# Nanobody substitutions at the interface with a Roseateles tetratricopeptide repeat protein

The target is a tetratricopeptide repeat protein from Roseateles.

Target sequence: MEPGDYYMLGSLRMREAKLESAAQCFEHDIALASKTGTYYFLGSSAIRLADLMLRLNNPSRAKEVMALVDDETGEYIDGAGFRTKAVLLREAEEQLIHRPSAE

Starting nanobody, numbered sequentially along the chain: QVQLQESGGGLVQAGGSLRLSCAASGNGVDLKTMGWYRQAPGKERELVASILANILTNYADSVKGRFTISRDNAKNTVYLQMNSLKPEDTAVYYCAAHERPLYGNPEEIMRKMDYWGQGTQVTVSS

Predicted complex (target, then binder):
């Protein structure tokens, strides 16, 4: 499978509401970028993965993957539900604040 | 300003191992791209390994399977584990970094690096 194939499959899985399967696809696309030297879909996969990580209650991972994308570039890339990087970062921070401290 | 400090270089016999460290100091800077470059006598500086956001790694073909780049985000420190060292690995090793995520052609990335360490000598004897 080539770079971009996993991005397209992940996007299909998002439309099917198969969130964990979609996230795995975007993880694969990101991992392939360095192996193939092809970064064309990297930003899109990262932003969509971040959005999925927030839906899956993993704000730390969401912040980590968003670091792959410049703030400027991240405002031109559609996430799951068409949210850009700035919106996703704000939600990630909100999720981290609401974590139970008594665990 | 960011300052990069390499450590861990030295003399080692072929087949041996070394671990390089590069600590970044500077107020509040978040370095998205960090990497190791090397320059042997009479040769151009070249990529050894790079790491982007503790997720994407890239290696020169000559070191794949022998070298591992890693990063401690809490310390702004990047490491290079060098195993199965060969005499041709002898070089000055430089740490480099950039605040933005850089990816693409290794030569273009090297030209874009903003911060460089002073280098540490690695010498591999046969």
């Amino acid at each position: 499978m080539e770079p971009g194939d996993y991005y397209m499959l992940g996007s299909l899985r998002m439309r099917e509401a198969k969130l964990e399967s979609a996230a795995q696809c975007f993880e694969h696309d990101i991992a392939l970028a360095s192996k193939t030297g092809t970064y064309y879909f990297l930003g899109s996969s990262a932003i969509r993965l971040a959005d999925l990580m927030l839906r899956l209650n993993n704000p730390s991972r969401a912040k980590e993957v968003m670091a792959l994308v410049d703030d400027e570039t991240g405002e031109y890339i559609d996430g799951a539900g068409f949210r850009t990087k700035a919106v996703l970062l704000r939600e990630a921070e909100e999720q981290l604040i609401h974590r139970p401290s008594a665990e | 300003q960011v300052q990069l400090q390499e450590s861990g270089g030295g003399l080692v016999q072929a087949g041996g191992s070394l671990r390089l460290s590069c600590a970044a100091s500077g107020n509040g800077v978040d370095l998205k791209t960090m990497g190791w470059y090397r320059q042997a006598p009479g040769k151009e500086r070249e990529l050894v390994a790079s790491i982007l956001a503790n997720i994407l790694t890239n290696y020169a073909d000559s070191v794949k399977g022998r070298f591992t780049i890693s990063r401690d985000n809490a310390k702004n420190t990047v490491y290079l584990q060098m195993n199965s060292l060969k005499p041709e690995d002898t070089a000055v090793y430089y740490c480099a970094a950039h605040e933005r995520p850089l990816y693409g052609n290794p030569e273009e990335i090297m030209r874009k690096m903003d911060y460089w360490g002073q280098g540490t000598q690695v010498t591999v004897s046969s």

All structures and outcomes here are computed, and none is measured by experiment.

## CDR2 and CDR3 around target Ala67 to Asp70

Round 1. The model says p.Pro101Ala, in CDR3, weakens the interface with the target. Binder Pro101 rests against target Leu68, Val69 and Asp70, where a helix gives way to a loop. Alanine reaches only Leu68, so the likely cost is the surface that this smaller side chain leaves uncovered. The starting design remains the running best.

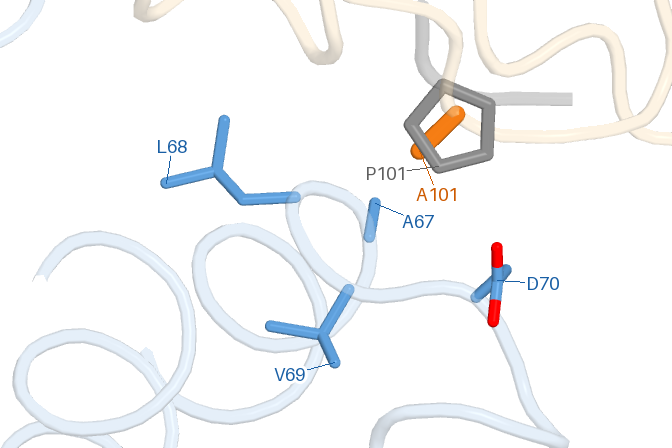
Close-up of p.Pro101Ala, with the old side chain gray, the new one orange, and target Ala67, Leu68, Val69 and Asp70 blue. These views use one predicted model apiece and draw its polar contacts as dashes; the discussion ignores those that don't recur across predictions.

Round 2. Put simply, p.Leu52Arg with p.Ala53Tyr, both in CDR2, is predicted to make this binder stick far less tightly. In the running best, both binder residues touch target Leu68, and Ala53 also meets target Ala67. The variant cannot be placed reliably on the target. A charge beside this nonpolar patch or a bulky ring in place of a methyl group could each be disruptive, but their effects are not separated. Neither is kept.

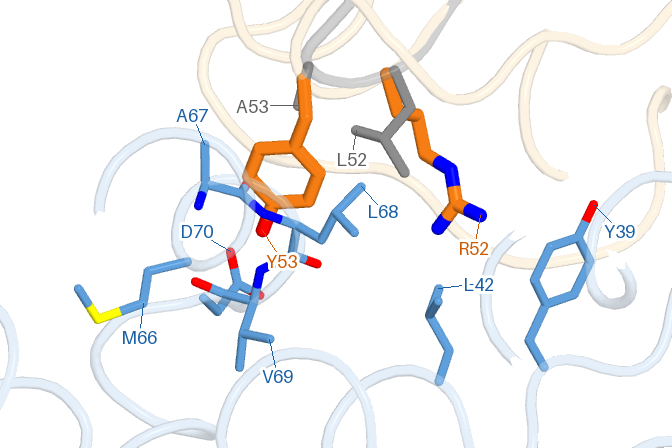
The p.Leu52Arg and p.Ala53Tyr variant laid onto the earlier pose, near target Tyr39, Leu42, Ala67 and Leu68.

Round 3. The paired p.Leu52Ile and p.Tyr103Lys substitutions are roughly neutral for predicted affinity. Binder Ile52 keeps the contact with target Leu68. In CDR3, Lys103 lies against target Tyr39 and Leu42 as the tyrosine does, adding a hydrogen bond to the target Leu68 backbone and a salt bridge to target Glu75. Binder Arg100 gains contact with target Eu72's side of the interface, while binder Ala53 loses target Leu68. Gains and losses may offset each other, and the pair is not carried forward.

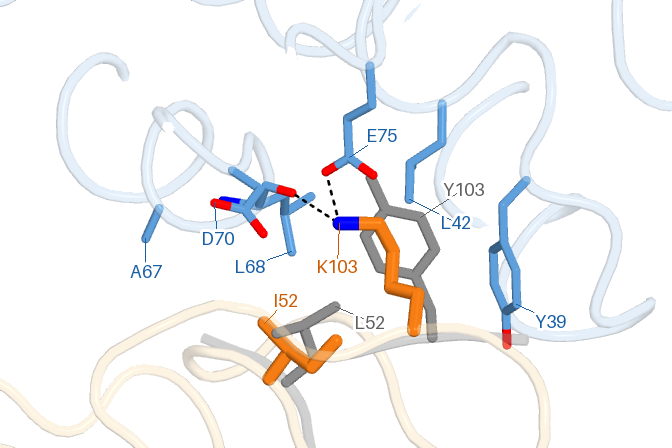
Close-up of p.Leu52Ile and p.Tyr103Lys with target Tyr39, Leu42, Leu68 and Glu75.

Round 4. What p.Leu52Lys does, basically, is reduce predicted binding. The binder's leucine sits against target Leu68, whereas lysine only grazes it. A new hydrogen bond from binder Tyr103 to the target Leu68 backbone apparently does not compensate. Position 52 seems to need a nonpolar side chain facing that leucine, and Leu52 stays.

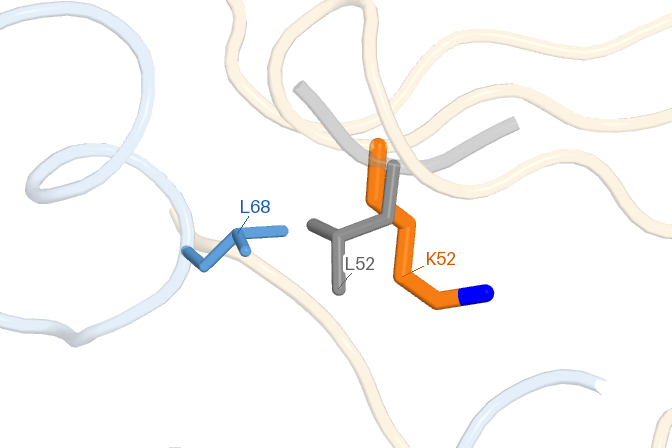
Close-up of p.Leu52Lys with target Leu68.

Round 5. Versus the running best, the p.Ala53Ser variant is predicted to be the stronger binder. Alanine touches target Ala67 and Leu68. Serine keeps only Ala67 but hydrogen-bonds to its backbone, as a small hydroxyl-bearing side chain is well suited to do.

The pose also shifts. Binder Leu52 reaches target Tyr39 and binder Asn58 reaches target Gly37, while binder Ile55 and Pro101 lose target Val65 and Val69, respectively. Binder Lys32 leaves target Ala67 and ends up near the like charge of target Lys85. The new bond and packing plausibly outweigh these costs, and Ser53 joins the running best.

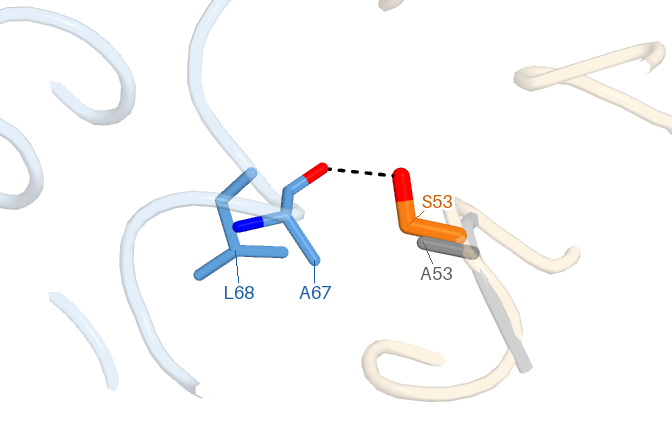
Close-up of p.Ala53Ser with target Ala67 and Leu68, the old binder laid onto the new pose.

## The surface around target Ser34 to Leu42

Round 6. With p.Ile109Met introduced in CDR3, predicted affinity falls sharply. Binder Ile109 leans on target Tyr39, but methionine finds no lasting contact. The pose moves, binder Leu52 also loses Tyr39, and binder Ser53 switches its hydrogen bond from the backbone of target Ala67 to that of Glu64. Binder Lys32 and Ile55 regain target Ala67 and Val65, respectively. The branched isoleucine may brace the aromatic ring better than flexible methionine can, and Ile109 is retained.

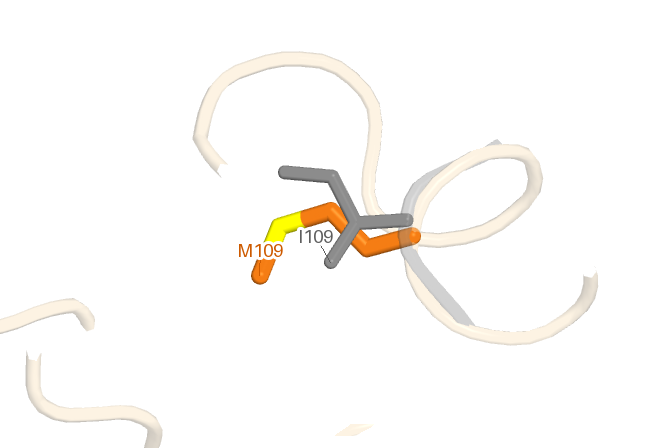
Close-up of p.Ile109Met, the old binder laid onto the new pose, with no target residue close enough to draw.

Round 7. The model says p.Leu56Glu, in CDR2, greatly weakens the interface. Binder Leu56 nestles among target Ser34, Leu42 and Leu68, and the glutamate variant has no dependable docked arrangement. Burying a carboxylate between leucines would strip away its water without supplying a countercharge, which probably explains the loss. Leu56 stays.

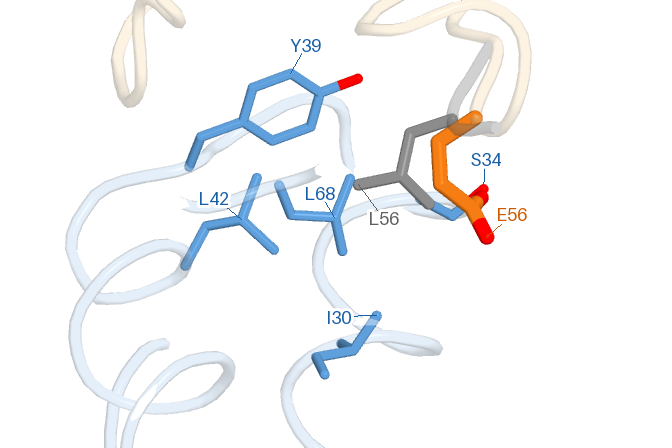
The p.Leu56Glu variant laid onto the earlier pose, among target Ile30, Ser34, Tyr39, Leu42 and Leu68.

Round 8. Put simply, p.Pro106Arg, in CDR3, is expected to make this binder stick more tightly. Proline touches target Gly37, and arginine keeps that contact while donating a hydrogen bond to the target Thr36 backbone. Binder Thr57 and Asn58 gain hydrogen bonds with target Ser34, and binder Lys64 bonds to the target Lys35 backbone. Packing is lost between binder Leu52 and target Tyr39, and between binder Arg100 and target Asp70. The benefit may come from the wider polar network at this helix end. Arg106 is carried forward with Ser53.

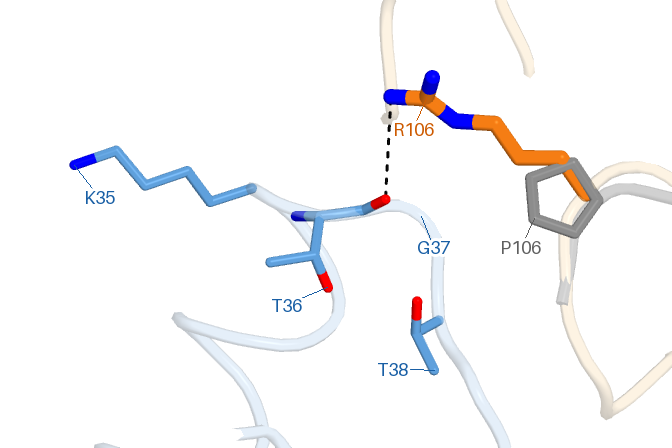
Close-up of p.Pro106Arg with target Lys35, Thr36, Gly37 and Thr38.

Round 9. The combined p.Gly104Lys and p.Arg106Ser substitutions, both in CDR3, greatly reduce predicted affinity. Binder Gly104 makes a backbone-to-backbone hydrogen bond with target Tyr39, which lysine scarcely reaches. Binder Ser106 loses the arginine's hold on target Thr36 and Gly37. In the shifted pose, binder Ser53 trades target Ala67 for Glu64, binder Leu56 loses target Ser34, and binder Asn54 bonds to target Arg61. Either substitution could loosen CDR3 from the target loop, and both are dropped.

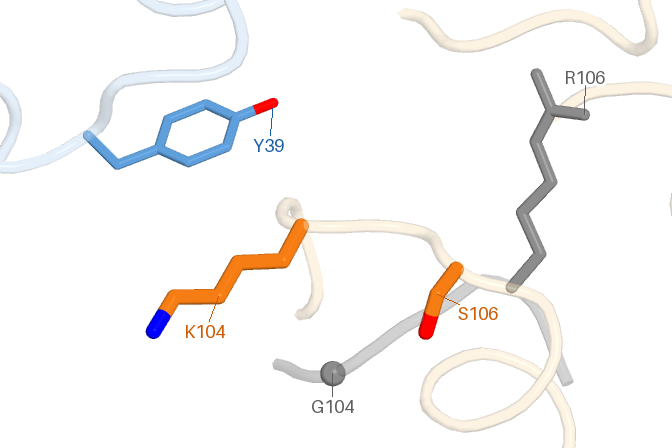
Close-up of p.Gly104Lys and p.Arg106Ser with target Tyr39, the old binder laid onto the new pose.

## CDR2 and the CDR1 edge

Round 10. What p.Ser53Gly does, basically, is cut predicted binding severely. Serine touches target Ala67 and bonds to its backbone, while glycine, having no side chain, hardly meets it. Binder Arg100 and Pro101 regain packing against target Asp70 and Val69, respectively. In this sequence, the lost bond or the added loop flexibility seems to matter more. The running best keeps Ser53.

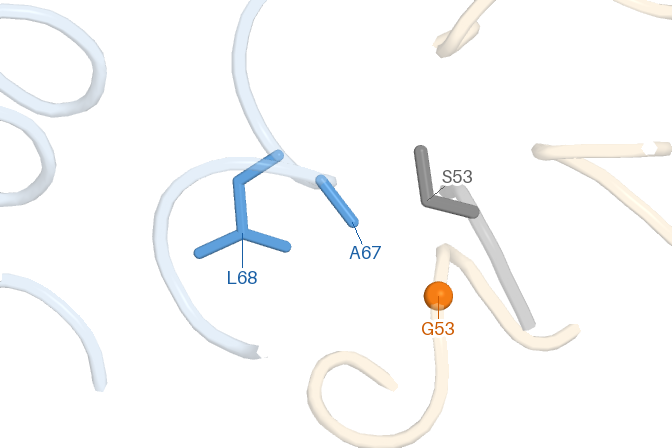
Close-up of p.Ser53Gly with target Ala67 and Leu68.

Round 11. Versus the running best, the variant with p.Ile55Thr and p.Thr57Asp is predicted to be much the weaker binder. Binder Ile55 lies against target Glu64 and Leu68, and the backbone of binder Thr57 bonds to target Ser34. The variant's placement is too uncertain to read contacts from. Threonine offers less nonpolar surface at position 55 and aspartate adds charge at 57, so either could be responsible. Neither is adopted.

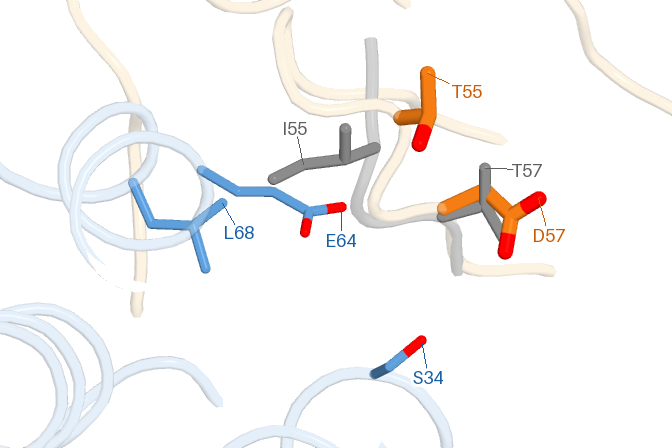
The p.Ile55Thr and p.Thr57Asp variant laid onto the earlier pose, near target Ser34, Glu64 and Leu68.

Round 12. With p.Asp30Ser introduced in CDR1, predicted affinity holds about steady. Neither side chain makes a persistent contact with the target, which likely explains why removing the charge matters so little. The running best keeps Asp30.

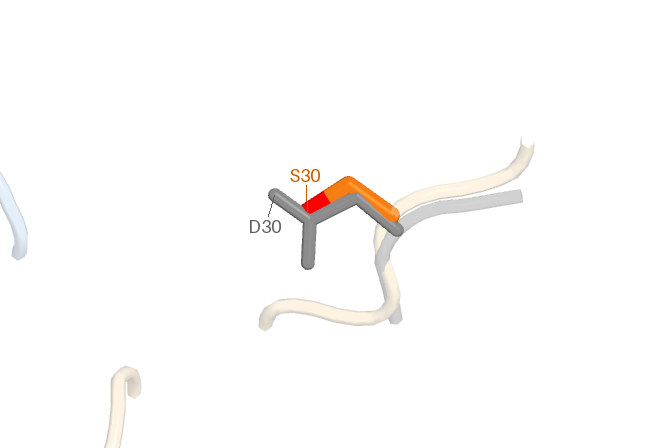
Close-up of p.Asp30Ser, with no target residue close enough to draw.

Round 13. The model says p.Leu52Met leaves the interface about as strong as before. Methionine preserves the leucine's contact with target Leu68 and extends to target Tyr39 and Leu42, while binder Arg100 gains packing against target Asp70. This fits a nonpolar preference at position 52, though the contacts do not explain why the extra reach brings no gain. Leu52 stays.

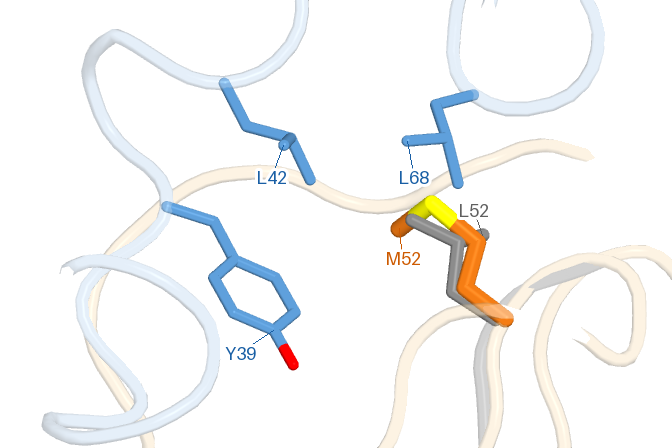
Close-up of p.Leu52Met with target Tyr39, Leu42 and Leu68.

## The target loops at Tyr40 and Asp70

Round 14. Put simply, p.Asn105Trp, in CDR3, is predicted to make this binder stick far less tightly. Binder Asn105 both touches and hydrogen-bonds to target Tyr40. With tryptophan, no convincing complex emerges. The large ring probably cannot fit where the compact amide sits or reproduce its bond. Asn105 is retained.

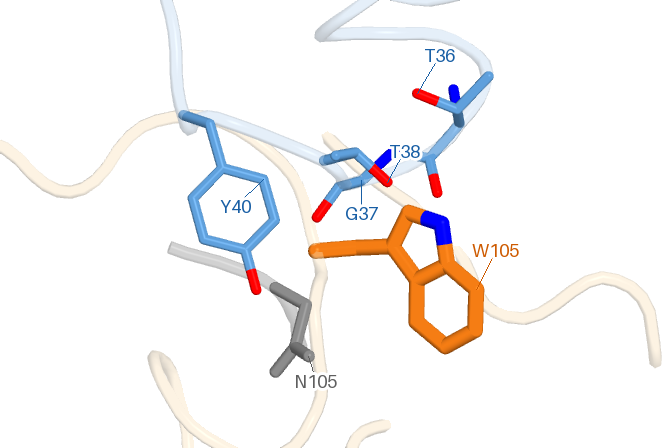
The p.Asn105Trp variant laid onto the earlier pose, near target Thr36, Gly37, Thr38 and Tyr40.

Round 15. The paired p.Ser53Gly and p.Pro101Val substitutions enhance predicted affinity. In CDR2, Gly53 again gives up the serine's bond and only brushes target Ala67. In CDR3, Val101 sits against target Val69 and Asp70, where proline meets Leu68 and Asp70. Binder Leu52 also regains target Tyr39.

This variant differs from that of round 10 only at position 101, so valine makes the difference when Gly53 is present. Its branched side chain or freer backbone may seat CDR3 better, although the modest contact changes do not fully explain the reversal. Valine is untested alongside Ser53, so whether glycine itself helps is unknown. Both substitutions join Arg106 in the running best.

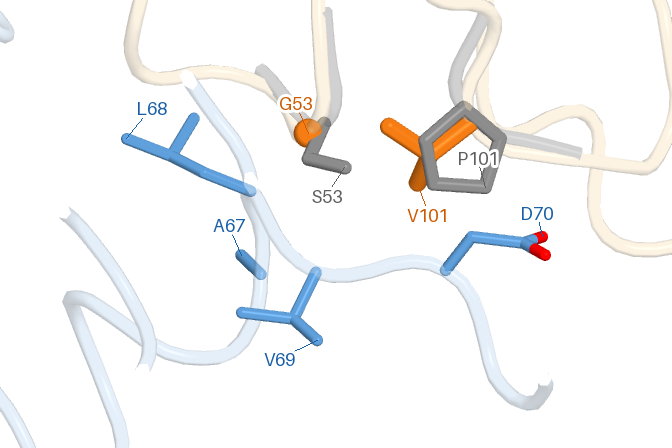
Close-up of p.Ser53Gly and p.Pro101Val with target Ala67, Leu68, Val69 and Asp70.

Round 16. What p.Gly104Trp and p.Glu108Ile do together in CDR3 is reduce predicted binding drastically. Binder Gly104 pairs its backbone with that of target Tyr39, and binder Glu108 touches and hydrogen-bonds to target Tyr40. The variant yields no trustworthy pose. Tryptophan may crowd the backbone pairing, and the isoleucine side chain cannot form a hydrogen bond, but neither effect is isolated. The running best is unchanged.

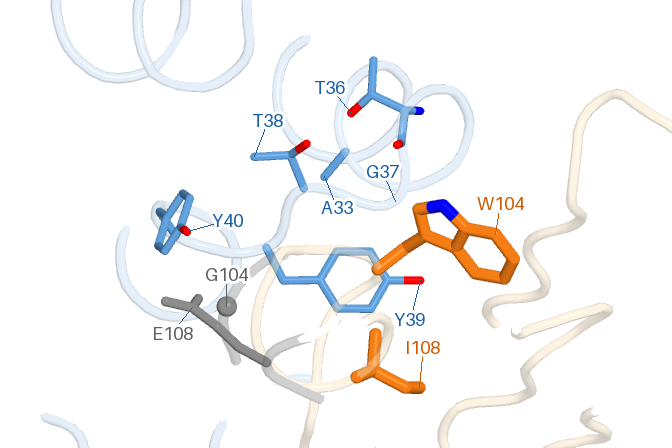
The p.Gly104Trp and p.Glu108Ile variant laid onto the earlier pose, near target Gly37, Thr38, Tyr39 and Tyr40.

## The whole interface

The best design overall comes from round 15 and carries p.Ala53Gly, p.Pro101Val and p.Pro106Arg relative to the start. Its interface is modelled with confidence, and it is predicted to bind far better than the starting design.

Final sequence: QVQLQESGGGLVQAGGSLRLSCAASGNGVDLKTMGWYRQAPGKERELVASILGNILTNYADSVKGRFTISRDNAKNTVYLQMNSLKPEDTAVYYCAAHERVLYGNREEIMRKMDYWGQGTQVTVSS

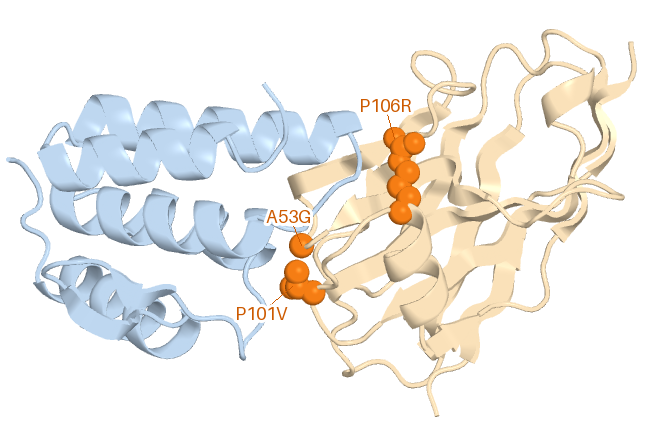
The final complex, with the target pale blue, the binder pale orange, and side chains that differ from the start as orange spheres.

## What this target wants from a binder

The predictions favor nonpolar CDR2 side chains around target Leu68, supplied by binder Leu52, Ile55 and Leu56. Position 52 tolerates methionine, and isoleucine in the pair tried, but lysine there or glutamate at 56 is disfavored. Binder Thr57 and Asn58 border this patch with hydrogen bonds to target Ser34.

Along the target loop from Gly37 to Tyr40, the predictions favor a close-fitting CDR3. Binder Gly104 pairs with the target Tyr39 backbone, binder Tyr103 and Ile109 rest against that residue, and polar binder Asn105 and Glu108 bond to target Tyr40. Arginine does better than proline at 106, although its final contact is with target Gly37, without the earlier Thr36 bond. Tryptophan at 105 and methionine at 109 are best avoided. So, probably, is bulk at 104, which is tested only in pairs.

At target Val69 to Glu72, the favored design has a positive binder Arg100 forming salt bridges with target Asp70 and Glu72, beside a nonpolar residue larger than alanine at 101. Binder position 53 is small in every favored design, but its value depends on context: serine does best with Pro101, while glycine fares badly with Pro101 and well with Val101. The predictions therefore favor choosing these two positions together.